The target is a DUF1844 domain-containing protein from Actinomycetota, possibly just one domain of it. Its binding site is mostly helical, with nonpolar patches among polar and charged side chains.

Target sequence: MEPDEVRNGEAERAKLTAELLSELERELKQTPVAEHVRRMLASLSTLAVQRLGMGEADKELRDLGQAHLAIECFRVLSEALVAAGIDEEADAYREVLSQMQLAFVAELNRPDVSSEAVGQDTPESNSREQNASETEGGEAQP

The starting design is a 63-residue minibinder: MKKEIIKYLIREVDRQASAVKKMAKMFSPSGSNSPAVKRVLKQMEKHFREQKKVLKKILKILS

The two are predicted to dock like this:
Amino acid sequence: MEPDEVRNGEAERAKLTAELLSELERELKQTPVAEHVRRMLASLSTLAVQRLGMGEADKELRDLGQAHLAIECFRVLSEALVAAGIDEEADAYREVLSQMQLAFVAELNRPDVSSEAVGQDTPESNSREQNASETEGGEAQP
Amino acid sequence: MKKEIIKYLIREVDRQASAVKKMAKMFSPSGSNSPAVKRVLKQMEKHFREQKKVLKKILKILS
């Protein structure tokens, strides 16, 4: 390998690295918090769908407790955008939320689902207040 | 070792993009989602596409 070919390869990598770093830094400085939240909503929705385990590829990922958590996080974050006055997409996020909640209930009622997947929301390792119990909103004692 | 980590991350982003497509079918099997839902799903696909582009640039730099 001639030195010029090695030096050209290093120079090309250095140029590509500099261009990528400049692009990422510009994005960091220019991206509003709301856009970061929208990206979190995208991730939470895809996690919810994966944990619903509805397709053959996702059957081993099925965990309705985790799907429920992702759906609840999606709801809270989307409501935070509305509360902040960023509501131009509010109807869309509400509709997406509704569809995920319907899918969750449908999967919860499917005969092949382990009956304890969501019903173990109380005595599990979680001693916090976020169990889907009908007890009362004030049952959490910090 | 670095290349294998980047390839793993690309596979994870592809799984997330696939989940968006599954979500679109789940919401409307006939493909007639509301315009608002279509817009949000398109935004989600764009986010994962952009993540994948960055990862591919990193993989090319490591080549």
């Amino acid at each position: 390998m001639e030195p010029d070919e090695v030096r050209n390869g290093e120079a090309e990598r250095a140029k590509l690295t500099a261009e990528l770093l400049s692009e990422l830094e510009r994005e960091l400085k220019q991206t509003p918090v709301a856009e970061h939240v929208r990206r979190m909503l995208a991730s939470l929705s895809t996690l919810a769908v994966q944990r619903l385990g509805m397709g053959e590829a996702d059957k081993e990922l099925r965990d309705l407790g985790q799907a429920h958590l992702a759906i609840e996080c999606f709801r809270v974050l989307s409501e935070a955008l509305v509360a902040a006055g960023i509501d131009e997409e509010a109807d869309a996020y509400r509709e997406v939320l509704s569809q995920m909640q319907l899918a969750f209930v449908a999967e919860l009622n499917r005969p092949d689902v382990s009956s304890e997947a969501v019903g173990q929301d109380t005595p599990e390792s979680n001693s916090r207040e976020q169990n889907a119990s009908e007890t009362e909103g004030g049952e959490a004692q910090p | 070792m670095k290349k294998e980590i980047i390839k793993y991350l690309i596979r994870e982003v592809d799984r997330q993009a696939s989940a968006v497509k599954k979500m679109a079918k789940m919401f409307s099997p006939s493909g007639s989602n509301s315009p608002a839902v279509k817009r949000v799903l398109k935004q989600m696909e764009k986010h994962f596409r952009e993540q994948k582009k960055v990862l591919k640039k990193i993989l090319k730099i490591l080549s």

All structures and outcomes here are computed, and none has been measured. Each mutant carries edits to the best binder so far, called the parent, and replaces it only by ranking better.

K22I is predicted to strengthen binding and becomes the parent. In binder helix 1, lysine forms a salt bridge with target D58, whereas isoleucine rests against target V49. Covering that nonpolar side chain may be worth more than an ion pair that competes with water.

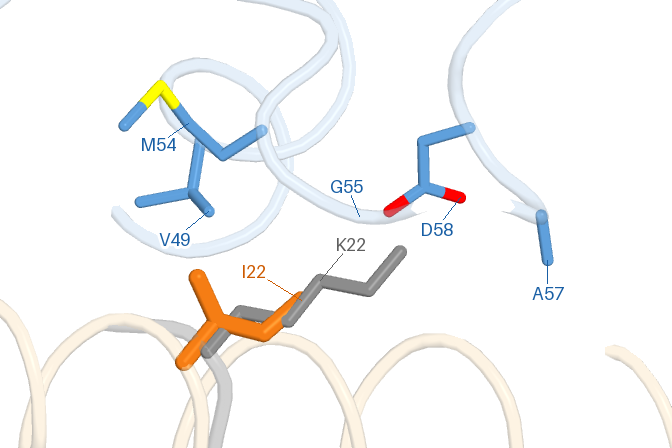
K22I beside target V49, M54 and D58, with the old side chain gray, the new one orange and target residues blue. Dashes in these pictures mark polar contacts in a single prediction; the text counts only contacts that most of the models share.

M44V ranks worse. Both side chains reach target A42 from binder helix 3, but other contacts shift: binder F48 leaves target A42, and binder V40 leaves target E89. The shorter, branched valine may change how the helix sits, at a cost that new contacts elsewhere do not repay.

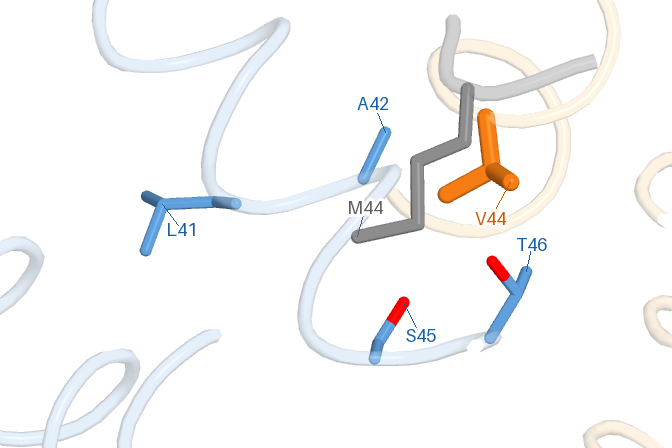
M44V with target L41, A42, S45 and T46.

Together, Q16D, V40I and I58T reduce predicted binding. In helix 1, aspartate gains hydrogen bonds to target T46 and Q50. In helix 3, position 40 keeps its contacts with target E89, A92 and Y93, and position 58 still grazes target L20. These contacts do not explain the decline.

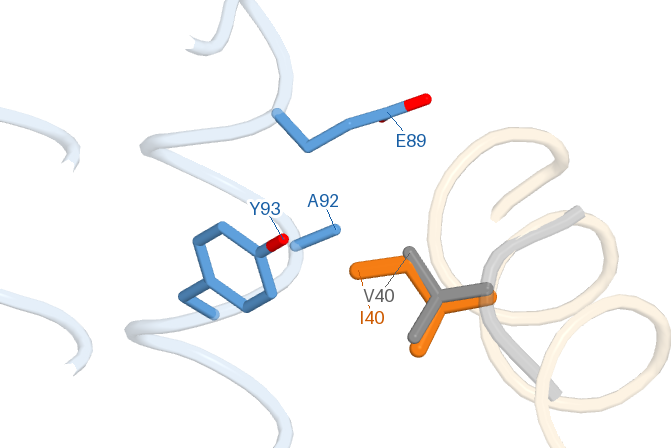
V40I with target E89, A92 and Y93.

R39K with F48L is predicted to weaken binding greatly. Both helix 3 edits remove an interaction. Lysine keeps the positive charge but not the salt bridge to target E89, and leucine loses the phenyl ring's contacts with target A42 and T46. Shorter reach could account for either loss.

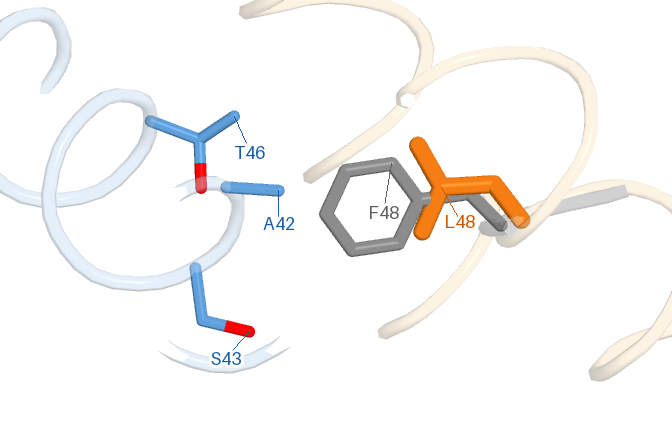
F48L with target A42, S43 and T46.

The mutant carrying R39N, V54I and I61L ranks worse. Along helix 3, the bridge to target E89 disappears, position 54 loosens against target L24, and position 61 shifts from target L16 and T17 to L20. Any of the three could be responsible.

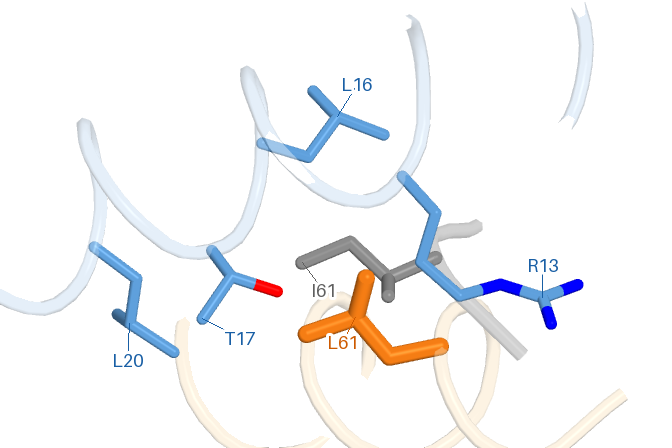
I61L with target R13, L16, T17 and L20.

Q16N, V54E and S63N together rank far worse. In the parent, Q16 skims target S43, T46 and Q50, V54 meets target L24, and S63 makes a backbone hydrogen bond to target R13. The mutant cannot be placed reliably on the target, so its contacts are unknown. A charge beside the target's leucine is one possible cause.

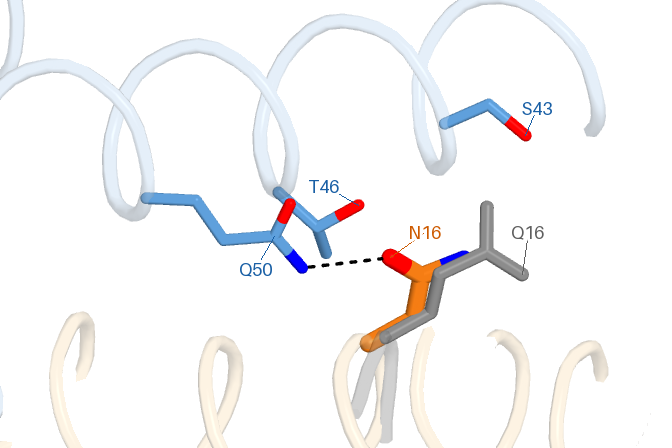
Q16N with target S43, T46 and Q50.

F48W sharply reduces predicted binding. Tryptophan stays against target T46 but trades target A42 for S43, and new hydrogen bonds elsewhere do not compensate. Because this edit stands alone, it suggests that the site fits a phenyl ring much better than the larger indole.

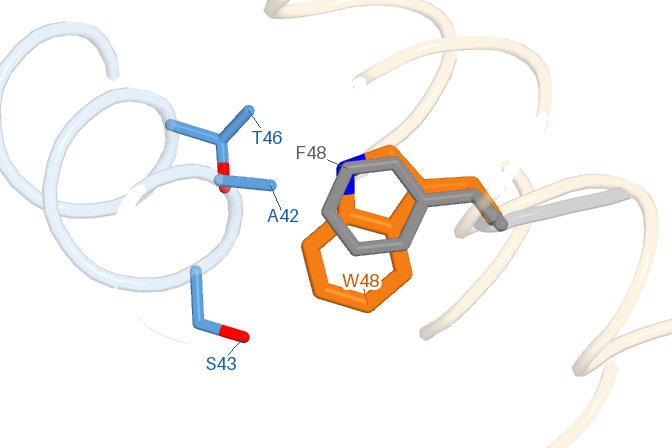
F48W with target A42, S43 and T46.

Combining V20E and I22V greatly weakens predicted binding. In helix 1, valine at 22 keeps target V49 and adds target M54 and G55, while glutamate at 20 loses a faint contact with target T46. A carboxylate near the interface with no partner may be costly, although the two effects cannot be separated.

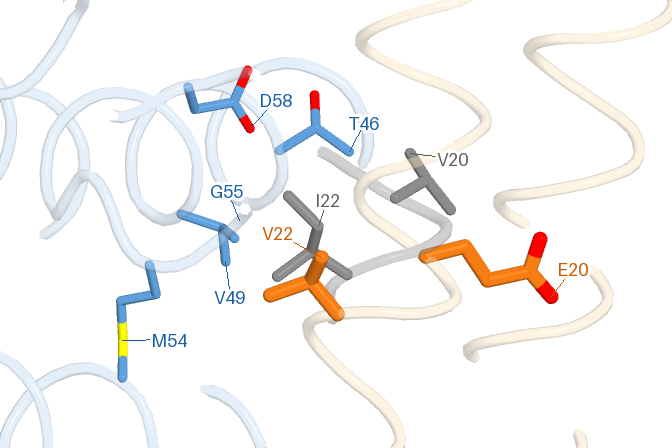
I22V and V20E with target T46, V49, M54 and G55.

With N33S and S63K, predicted binding is essentially unchanged, and the parent stays. Position 33 in helix 2 has no lasting target contact in either form. At the binder's C terminus, a backbone hydrogen bond to target R13 fades to a light touch, suggesting that it contributes little.

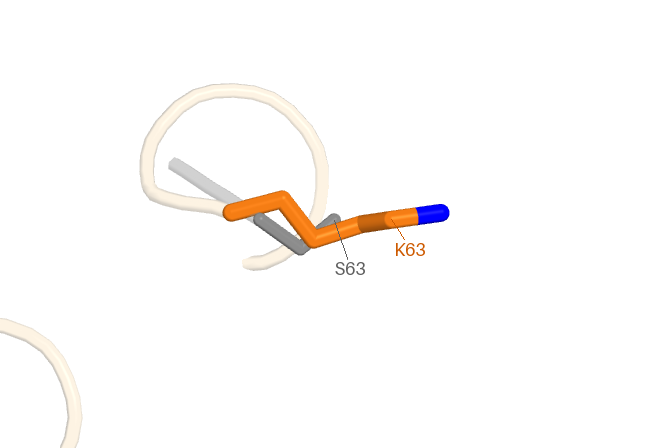
S63K, with no target residue near enough to draw.

A19K ranks worse. The helix 1 alanine nestles against target T46 and V49. Lysine keeps the first, loses the second, reaches target Q50 and forms a salt bridge with target D58. As at position 22, a close nonpolar fit appears to matter more than that ion pair.

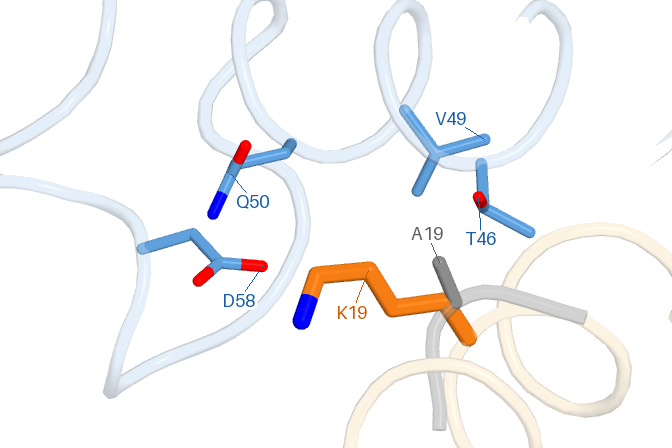
A19K with target T46, V49, Q50 and D58.

M23Q plus V40F is predicted to weaken binding. In helix 1, glutamine retains target S45 and V49 but brings a polar amide to a partly nonpolar surface. Phenylalanine keeps target Y93 while exchanging E89 and A92 for F74 and V96. Either the added polarity or the added bulk could be at fault.

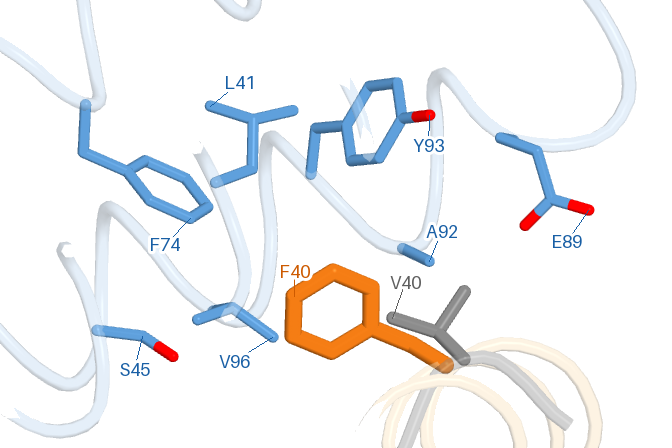
V40F with target F74, E89, A92, Y93 and V96.

R39N alone ranks about the same and is not kept. Asparagine gives up the salt bridge to target E89, which therefore seems dispensable. The earlier mutants that lost this bridge probably suffer more from their other edits: F48L in one, and V54I or I61L in the other.

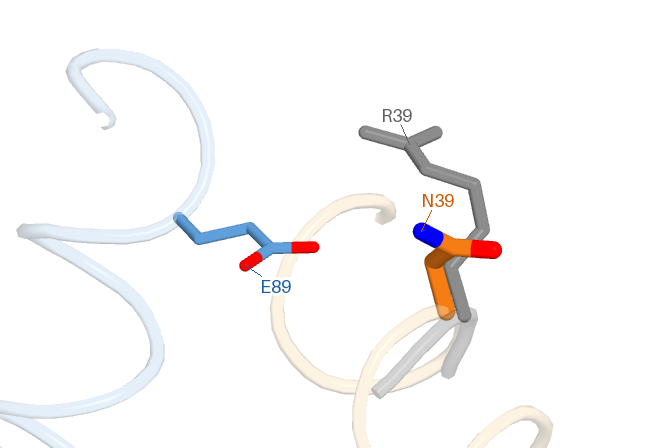
Binder R39N with target E89.

M23L with F27M improves predicted binding, and both edits pass into the parent. Leucine leaves target S45 and spans target V49 and V96, an entirely nonpolar pairing. In the loop after helix 1, flexible methionine keeps target V96 and Q99 and adds E95. Binder S30 also gains a hydrogen bond to target Q99. Neither edit can be credited separately.

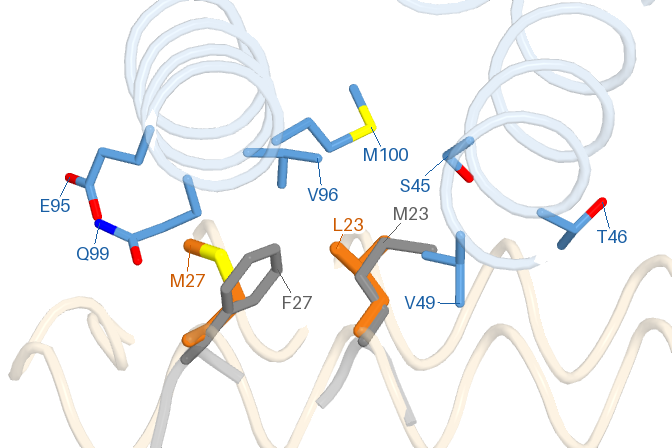
M23L and F27M with target S45, V49, E95, V96 and Q99.

K46Q and V54L leave predicted binding about level, so neither is carried forward. Position 46 in helix 3 does not engage the target before or after. Leucine at 54 turns glancing contacts with target L20 and L24 into firmer packing against L20, without evident benefit.

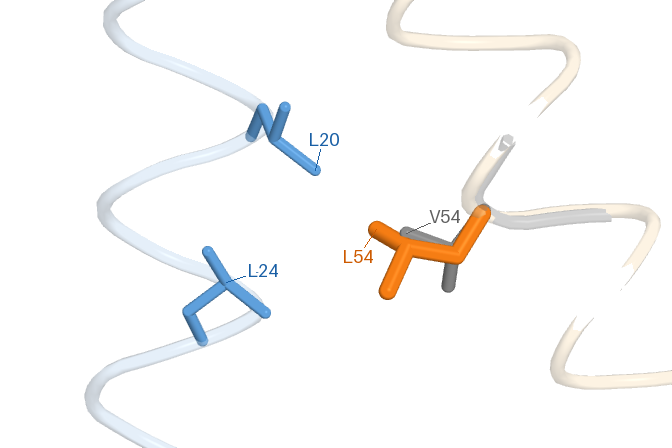
V54L with target L20 and L24, the old binder overlaid on the new pose.

E12I, S30A and A36G together rank better, giving a new parent. Position 12 in helix 1 stays off the target, alanine at 30 in helix 2 loses the hydrogen bond to target Q99, and position 36 in helix 3 still only brushes target E89 and A92. The new contacts arise elsewhere: binder L23 and M26 meet target M100, and binder S28 makes a backbone hydrogen bond to target E95. The edits may act indirectly, by letting these residues settle closer.

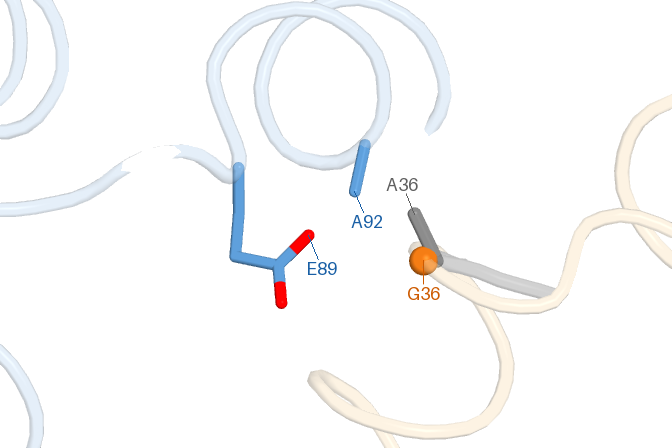
A36G with target E89 and A92.

R15E, A19D and F48Y reduce predicted binding by a wide margin. In helix 1, replacing arginine removes a salt bridge to target D58 and a hydrogen bond to the backbone of target A57. Aspartate at 19 gains a hydrogen bond to target Q50 but sits near the like charge of D58. Tyrosine hydrogen-bonds to target T46 and the A42 backbone, yet no longer packs against A42. Repulsion and lost contacts plausibly outweigh the new bonds.

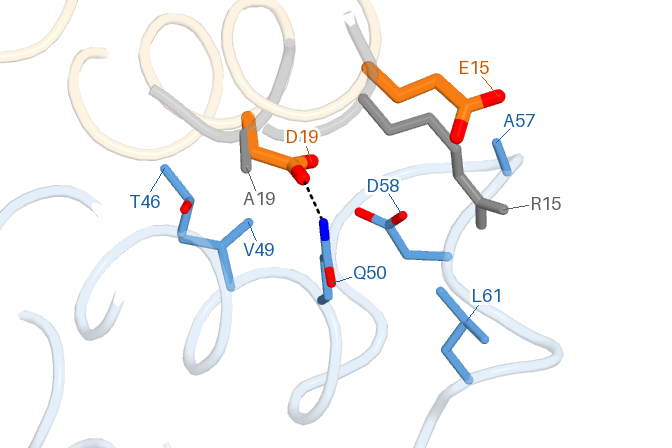
A19D and R15E with target T46, V49, Q50, A57 and D58.

The combination of R15E, M27R and K57H ranks far worse. Position 15 again loses target A57 and D58. Arginine at 27 leaves target E95 and V96 and scarcely reaches Q99, while binder S28 loses its hydrogen bonds to target E95. In helix 3, histidine forfeits the salt bridge to target E23. With three regions disturbed, the cost may be shared.

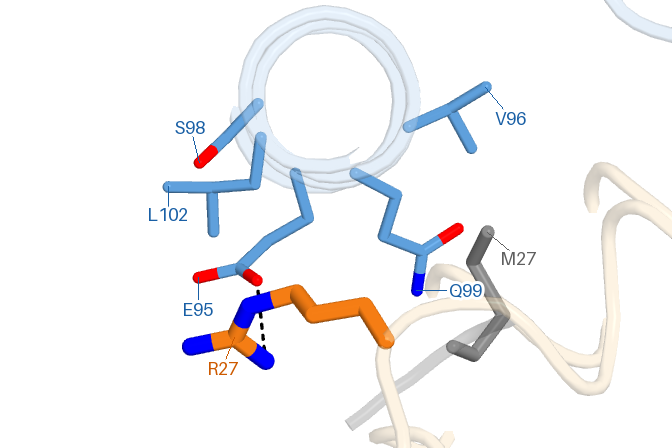
M27R with target E95, V96 and Q99.

F48L paired with S63D is predicted to weaken binding. Leucine again fails to hold target A42 and T46, while aspartate loses only a marginal contact with target R13. Since position 63 tolerates lysine in an earlier mutant, the missing ring is the likelier cause.

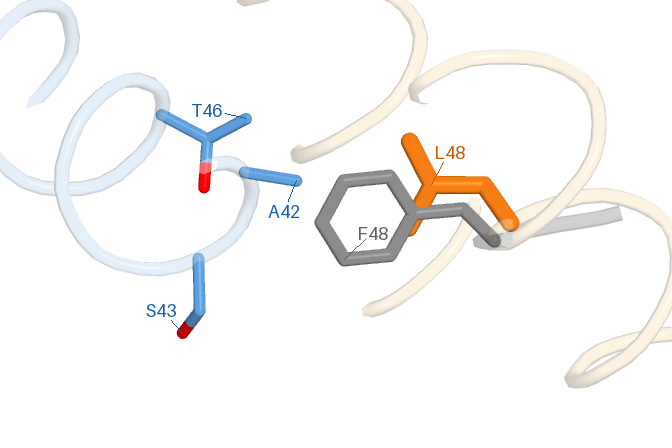
F48L beside target A42, S43 and T46.

The best design carries E12I, K22I, M23L, F27M, S30A and A36G. It ranks far better than the start, and its interface is modelled with confidence.

Its sequence is: MKKEIIKYLIRIVDRQASAVKILAKMMSPAGSNSPGVKRVLKQMEKHFREQKKVLKKILKILS

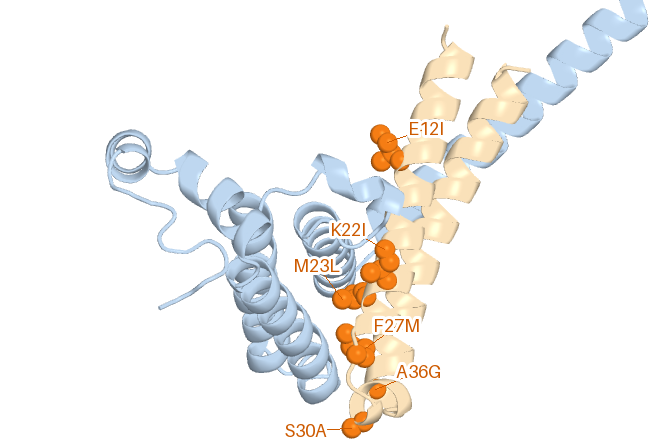
The final complex, with the target pale blue, the binder pale orange and side chains that differ from the start as orange spheres.

For this target, the predictions favor a closely fitted nonpolar face on binder helix 1: a small alanine at 19 against target T46 and V49, then isoleucine at 22, leucine at 23 and methionine at 26 over target V49, M54, V96 and M100. In the following loop, binder M27 extends the packing and S28 hydrogen-bonds to target E95.

On helix 3, they favor methionine at 44 against target A42 and phenylalanine at 48 against target A42 and T46. Branched nonpolar side chains complete the face, with binder V37 and V40 near target A92, and binder I58 and I61 along target L16, T17 and L20. The best design also pairs binder R15 with target D58 and binder K57 with target E23, though support for these charges, like that for V40, I58 and I61, comes only from combined edits. Binder positions 33, 39, 46 and 63 appear more forgiving.

The predictions argue against resizing the ring at 48, shortening 44 to valine, or placing charged or polar side chains in the nonpolar face. An extra salt bridge or hydrogen bond is not expected to repay the loss of well-fitted packing here.